# Editing a nanobody against a cyanobacterial nucleotidyltransferase

The target was a nucleotidyltransferase from Cyanobacteriota.

Target sequence: MKLKDELQQRRDEILAVAQQHGAFNVRIFGSVARGEEREDSDIDFLIDYDLAKISSWFPVGLIQDLEQLLNRKVDVVTTKSLHYFIRDKVIAEAIEL

Starting nanobody, numbered sequentially along its chain: QWQLVESGGGLVQAGGSLRLSCTASGFTVSSNDMAWYRQTAGNEREWVAFILSNGRIYYAKSVKGRFTISRDNAKNTVYLQMNSLKPEDTAVYYCATLSEEPGEPPIIHWGQGTPVTVSS

Computed backbone of the complex, before any changes:
Amino acid sequence: MKLKDELQQRRDEILAVAQQHGAFNVRIFGSVARGEEREDSDIDFLIDYDLAKISSWFPVGLIQDLEQLLNRKVDVVTTKSLHYFIRDKVIAEAIEL
Amino acid sequence: QWQLVESGGGLVQAGGSLRLSCTASGFTVSSNDMAWYRQTAGNEREWVAFILSNGRIYYAKSVKGRFTISRDNAKNTVYLQMNSLKPEDTAVYYCATLSEEPGEPPIIHWGQGTPVTVSS
């Protein structure tokens, strides 16, 4: 089973953690979204957030909680932080959870 | 009382390196979470790197592998070593820490910022 399919099976847990930190529109991108992950690949999450609801050290708290949930290294990128050069490619490959 | 002073910014060509410093007073860097943020004109400050009081380190994906955060407890200073710089790294870089008091909202303390310009 590819990691992207495992993440879809756990979507409710992942979305609940994201909501606790003010994040929404949770997607995956990168090697996991393409089905090209290695055993040591990070899971790349693309998210949006509600500035009124985020925690003090956002997104580090979200990263910590997702790593604990999934027992794997996690990166979190916000849509606003995507550099324009890669933005269209990242959004096009992103898989909604 | 808590103060953070950044230094080390400047103009550098793409592919170059800079080392930023953040010297703290009024508290110790070893006992507090420390962070680097950056801000481009017209945008919100974005997270770059964290070093937690327990030594855990986190980087934004856009800088992972290129930037290194570290601290020197004897000098009460946090560093950001920036390698392989790109024009998109152009920003004002801010050092930050968080203070929390019981019964009060947490407060983020910011330095004045140090500008970094990366030319192509």

All structures and outcomes here were predicted by computation, and real binding may differ.

## Step 1: Ala96Met

Ala96Met versus the starting design gave a large predicted advantage to the starting design. Ala96, in the nanobody's CDR3 loop, only grazed target Trp57. The methionine variant could not be placed reliably on the target, so no contacts explained the loss.

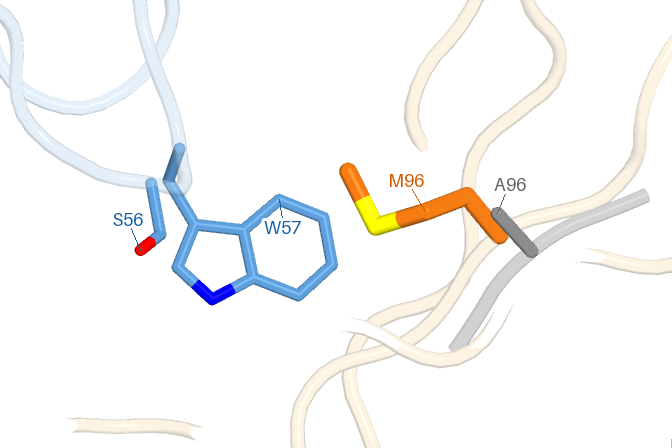
Ala96Met beside target Ser56 and Trp57, with the old side chain gray, the new one orange and target residues blue. Each close-up shows one of several predicted models, with close polar atoms joined by dashes; the discussion ignores those that don't recur across predictions.

## Step 2: Leu98Arg

When Leu98Arg was introduced into the starting design, predicted binding improved. Leu98 in CDR3 had rested against target Ser56 and Trp57. Arginine kept the tryptophan contact and hydrogen-bonded to Ser56, while framework Glu44 gained contact with target Leu51. Arginine probably suited this site because its hydrocarbon stem can pack against a ring while its tip donates hydrogen bonds. This variant became the current lead.

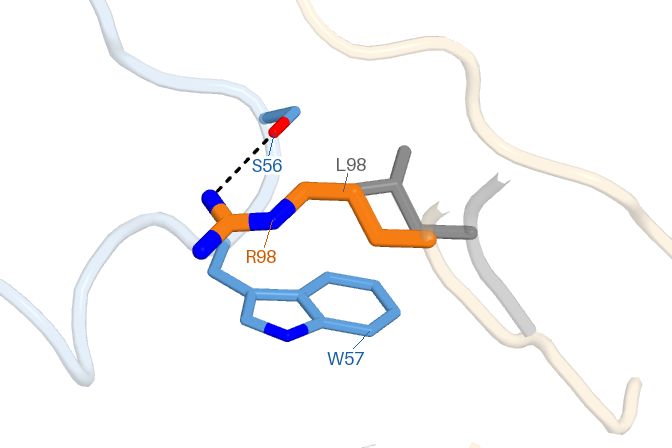
Leu98Arg beside target Ser56 and Trp57.

## Step 3: Phe50Trp

Much weaker binding was computed for Phe50Trp than for the current lead. Phe50 in CDR2 lay against target Trp57 and Val60. With the larger ring, this sequence yielded no dependable complex, leaving the cause unclear.

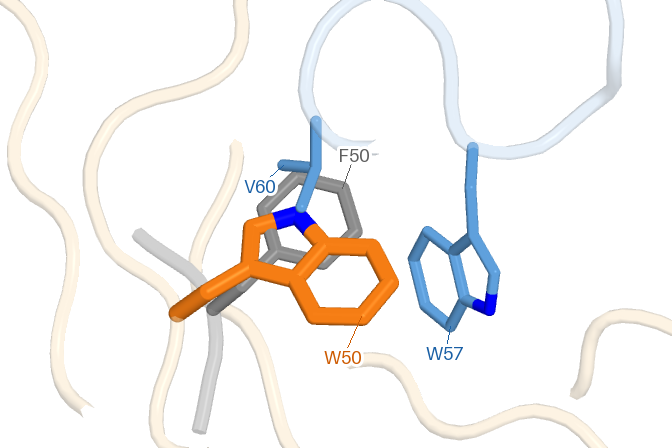
Phe50Trp beside target Trp57 and Val60.

## Step 4: Arg98Ile

Between Arg98Ile and the current lead, the predicted advantage went to the lead. Isoleucine still touched target Trp57, but its side chain could not hydrogen-bond to Ser56, a likely reason for the decline. Nanobody Glu44 also lost its bond to target Tyr49 and contact with Leu51, and nanobody Ala96 lost its packing against Trp57.

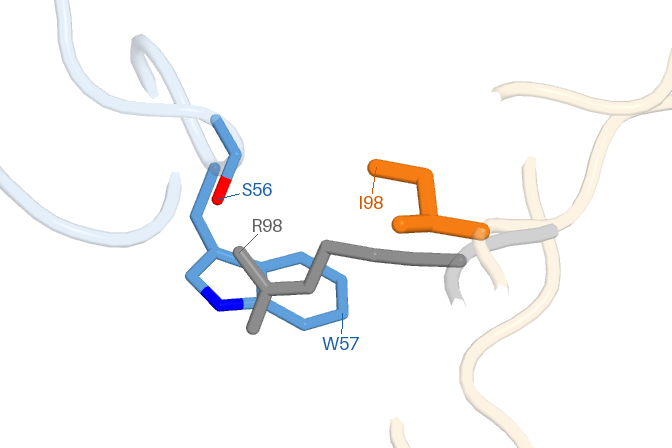
Arg98Ile beside target Ser56 and Trp57.

## Step 5: Asp33Leu

Introducing Asp33Leu into the current lead weakened predicted binding. Asp33 in CDR1 had both touched and hydrogen-bonded to target Trp57. Leucine gave up the bond and, in a shifted pose, contacted target Trp57, Val60 and Gln64.

Nanobody Tyr37 gained a hydrogen bond to the target's Ser56 backbone, and nanobody Phe50 and Leu52 reached target Ile63 and Gln64, respectively. However, framework Glu44 lost its links to target Tyr49 and Leu51, and framework Trp47 left target Ile63. The new contacts apparently did not repay these losses.

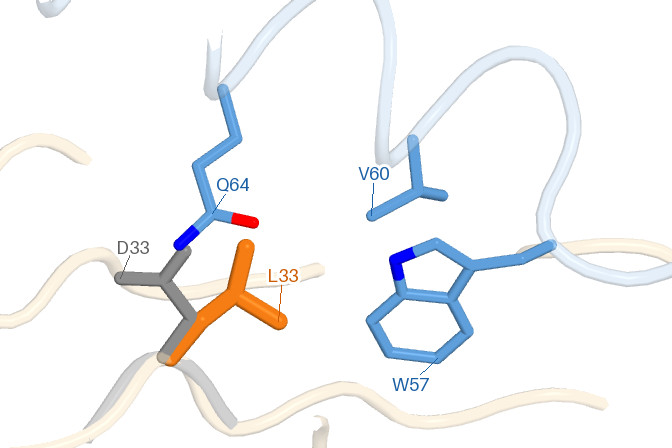
Asp33Leu near target Trp57, Val60 and Gln64, with the old binder superimposed on the new pose.

## Step 6: Arg98Phe

Arg98Phe was computed to bind far more weakly than the current lead. Phenylalanine has no side-chain donor to replace arginine's hydrogen bond to target Ser56. That may have contributed, although the variant's placement was too uncertain to tell.

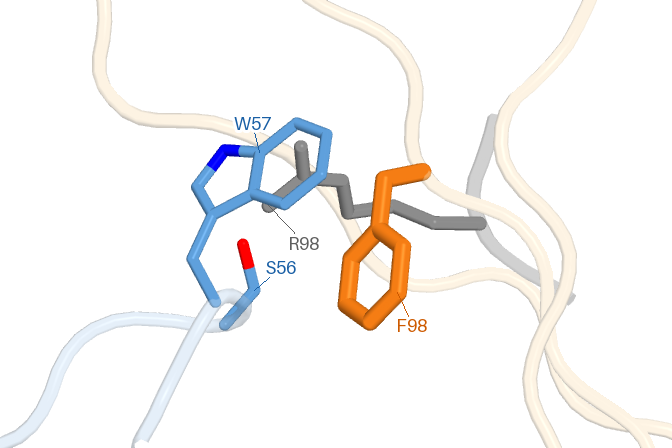
Arg98Phe beside target Ser56 and Trp57.

## Step 7: Arg98Pro

Set against the current lead, Arg98Pro was at a predicted disadvantage. Proline lacks the reach and polar tip with which arginine engaged target Ser56 and Trp57, but no trustworthy structure emerged to test that explanation.

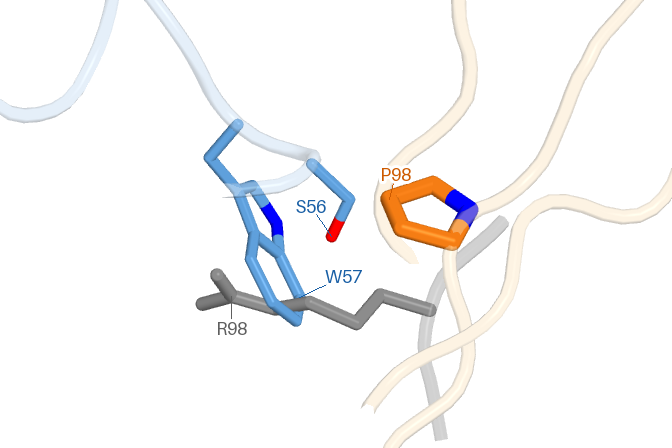
Arg98Pro beside target Ser56 and Trp57.

## Step 8: Phe50His

When Phe50His was made in the current lead, modelled binding weakened. Like phenylalanine, histidine touched target Trp57 and Val60, but Trp57 lost its hydrogen bond with nanobody Asp33 and its contact with nanobody Tyr37. A smaller, more polar ring probably matched this hydrophobic patch less well.

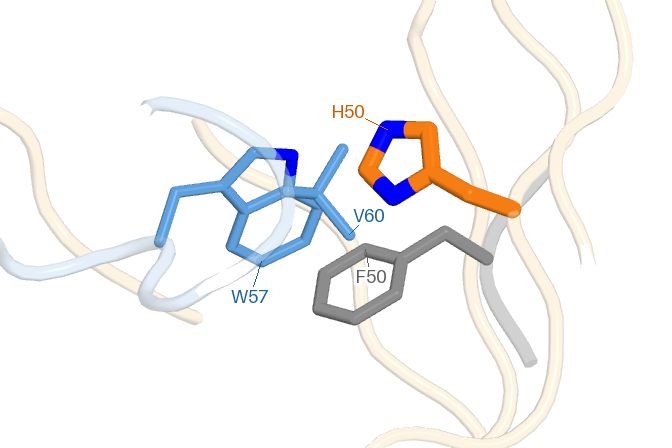
Phe50His beside target Trp57 and Val60.

## Step 9: Asp33Gly

The computation for Asp33Gly gave much weaker binding than for the current lead. Glycine removed the side chain that had touched and hydrogen-bonded to target Trp57, and it may also have loosened CDR1. No reliable arrangement of the two proteins was found.

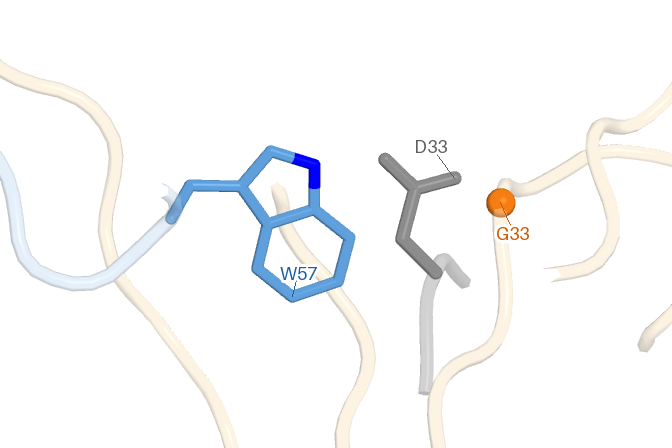
Asp33Gly beside target Trp57.

## Step 10: Tyr58Trp

Comparing Tyr58Trp with the current lead gave the lead a large predicted advantage. Tyr58 in CDR2 lay against Val60, Ile63 and Gln64 on a target helix. The bulkier indole may have fitted that surface poorly, but its contacts could not be established.

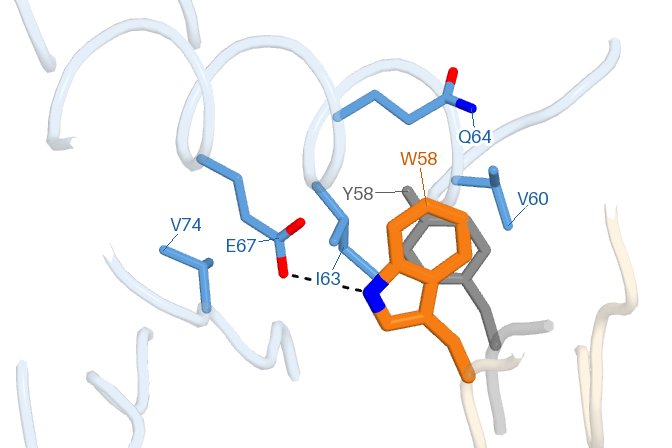
Tyr58Trp among target Val60, Ile63, Gln64, Glu67 and Val74.

## Step 11: Ala96Lys

When Ala96Lys was introduced into the current lead, predicted binding improved greatly. Alanine had only packed against target Trp57, whereas lysine also hydrogen-bonded to the backbone of target Ser56. Its long chain could presumably pass along the ring and bring an amino group to the backbone carbonyl.

This seemed to outweigh three lost contacts, those of nanobody Tyr37, Glu44 and Trp47 with target Trp57, Leu51 and Val60, respectively. The current lead now carried Ala96Lys/Leu98Arg.

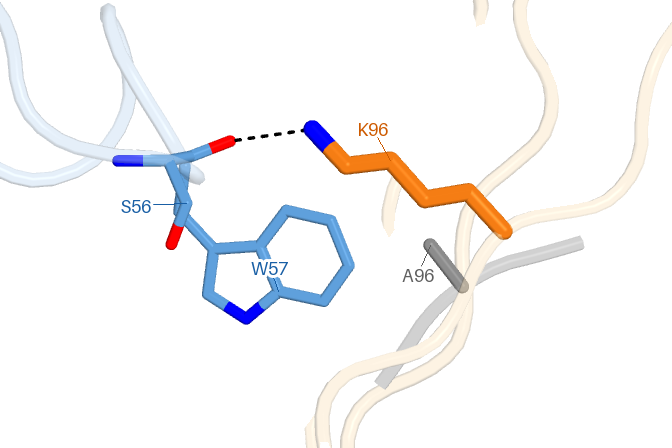
Ala96Lys beside target Ser56 and Trp57.

## Step 12: Arg98Met

Weaker binding was computed for Arg98Met than for the new lead. Methionine touched target Ser56 and Trp57 but lacked arginine's hydrogen bond. Nanobody Trp47 regained target Val60, while nanobody Asp33 lost its bond to Trp57. Length and flexibility alone appeared insufficient at position 98.

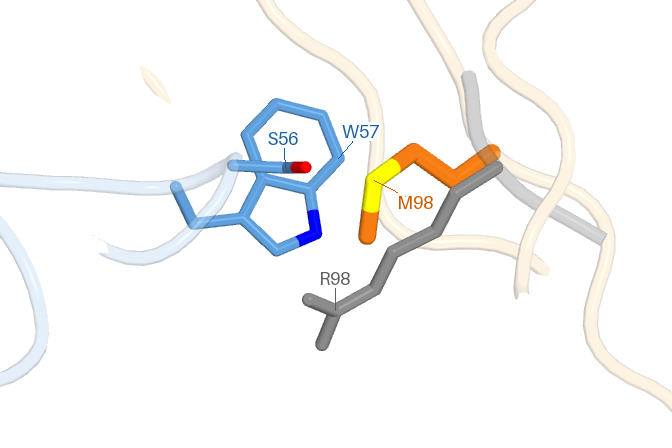
Arg98Met beside target Ser56 and Trp57.

## Step 13: Asp33Val

For Asp33Val versus the current lead, the prediction strongly favored the lead. Valine's branched, nonpolar side chain cannot reproduce aspartate's hydrogen bond to target Trp57. Without a credible model of the complex, the size of the loss went unexplained.

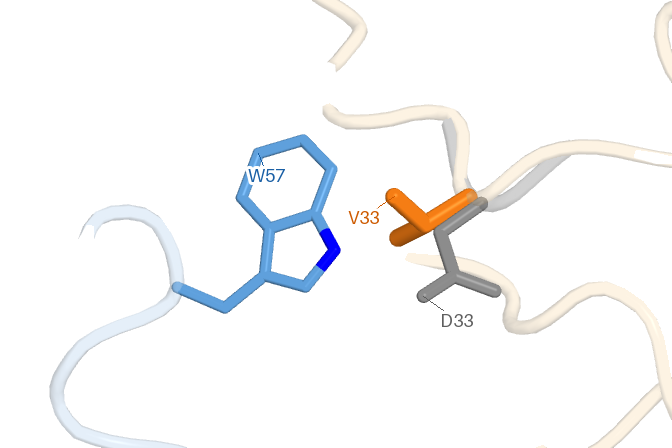
Asp33Val beside target Trp57, with the variant superimposed on the earlier design's pose.

## Step 14: Lys96Asn

Placing Lys96Asn in the current lead greatly weakened predicted binding. Asparagine still touched target Trp57 but made no bond to the Ser56 backbone, probably because its amide could not reach as far as lysine's amino group. Nanobody Asp33 also lost its bond to Trp57 and framework Lys61 its packing against target Asp75, although nanobody Trp47 recovered target Val60.

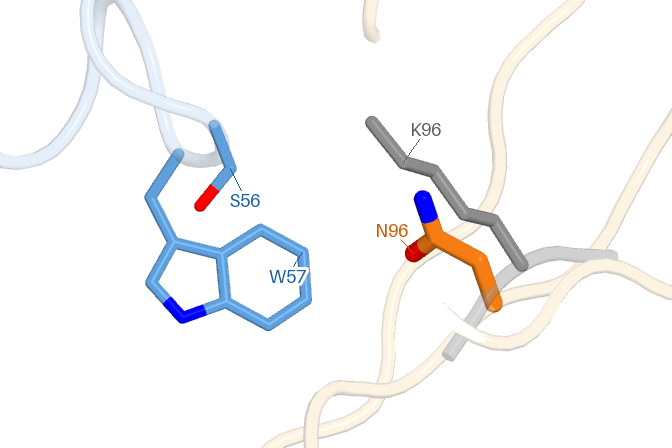
Lys96Asn beside target Ser56 and Trp57.

## Step 15: Arg98Lys

Computed binding for Arg98Lys was essentially the same as for the current lead. Lysine preserved both the hydrogen bond to target Ser56 and the packing against Trp57, suggesting that either long, positively charged donor could serve. The lead kept arginine.

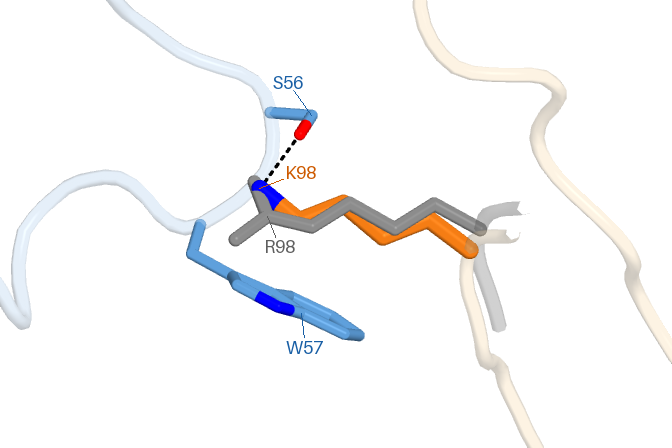
Arg98Lys beside target Ser56 and Trp57.

## Step 16: Arg98Pro with Lys96 present

Against the current lead, Arg98Pro was at a large predicted disadvantage. Proline touched target Ser56 but lost arginine's hydrogen bond and its contact with Trp57. That tryptophan also lost its bond with nanobody Asp33 and its packing with nanobody Ala35 and Lys96. Proline's constrained backbone may have disturbed the surrounding site.

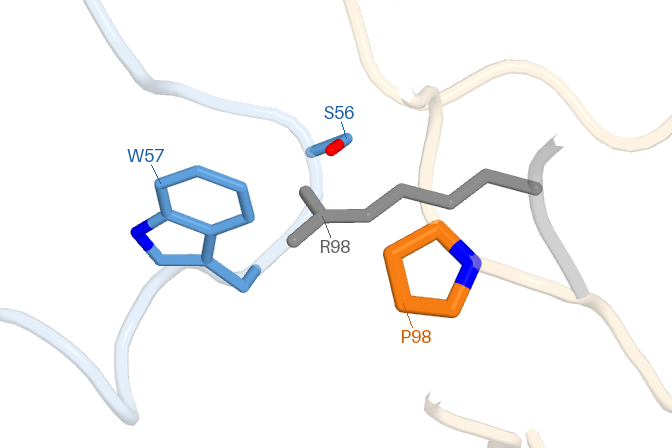
Arg98Pro beside target Ser56 and Trp57.

## Step 17: Phe50Trp with Lys96 present

When Phe50Trp was introduced into the current lead, predicted binding improved greatly, and the edit was kept. Tryptophan contacted target Trp57 and Val60, as phenylalanine had, but the surrounding contacts changed. Nanobody Leu52 now met Trp57 and nanobody Arg98 added packing against target Ser56, while nanobody Asp33 and Ala35 let go of Trp57.

The same edit had fared very badly in step 3, and the two variants differed only at position 96. Lys96 may have anchored the target loop so that the broader ring could pack productively. An edit rejected in one sequence can therefore deserve another try after a neighboring contact changes.

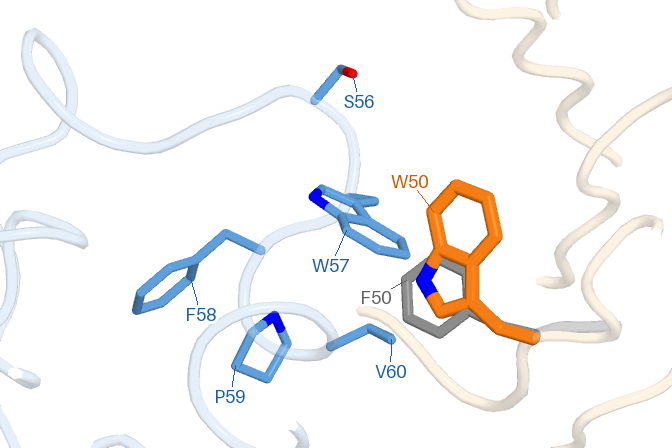
Phe50Trp among target Ser56, Trp57, Phe58, Pro59 and Val60.

## The final design: Phe50Trp/Ala96Lys/Leu98Arg

The best design overall carried Phe50Trp/Ala96Lys/Leu98Arg. Its interface was modelled with confidence, and it was predicted to bind far better than the starting nanobody.

Final sequence: QWQLVESGGGLVQAGGSLRLSCTASGFTVSSNDMAWYRQTAGNEREWVAWILSNGRIYYAKSVKGRFTISRDNAKNTVYLQMNSLKPEDTAVYYCKTRSEEPGEPPIIHWGQGTPVTVSS

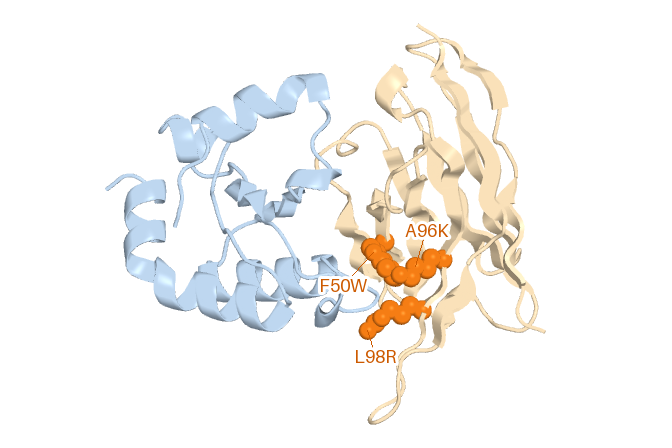
The whole final complex, with the target pale blue, the nanobody pale orange and the Phe50Trp/Ala96Lys/Leu98Arg side chains as orange spheres.

## What the predictions favored for this target

The predictions favored long, positively charged hydrogen-bond donors facing the target's Ser56–Trp57 loop: lysine at nanobody position 96, and arginine or lysine at 98. Neither position formed a salt bridge, so reach and hydrogen bonding were the likely benefits. Position 50 suited a hydrophobic aromatic ring against target Trp57 and Val60, with tryptophan preferred only once Lys96 was present.

Retained residues carried much of the remaining interface. Nanobody Trp47 and Tyr58 together covered target Pro59, Val60, Ile63 and Gln64. Framework Lys61 and Lys64 formed salt bridges with the target's acidic patch of Asp42, Asp44 and Asp75, and framework Glu44 paired with target Lys80 and hydrogen-bonded to Tyr49. Of these nanobody residues, only Tyr58 was tested by an edit.

The predictions argued against methionine or asparagine at 96, nonpolar residues including proline at 98, histidine at 50 and tryptophan at 58. They also preferred aspartate at 33 to leucine, valine or glycine, although those comparisons preceded the loss of its contact with target Trp57 in the final design.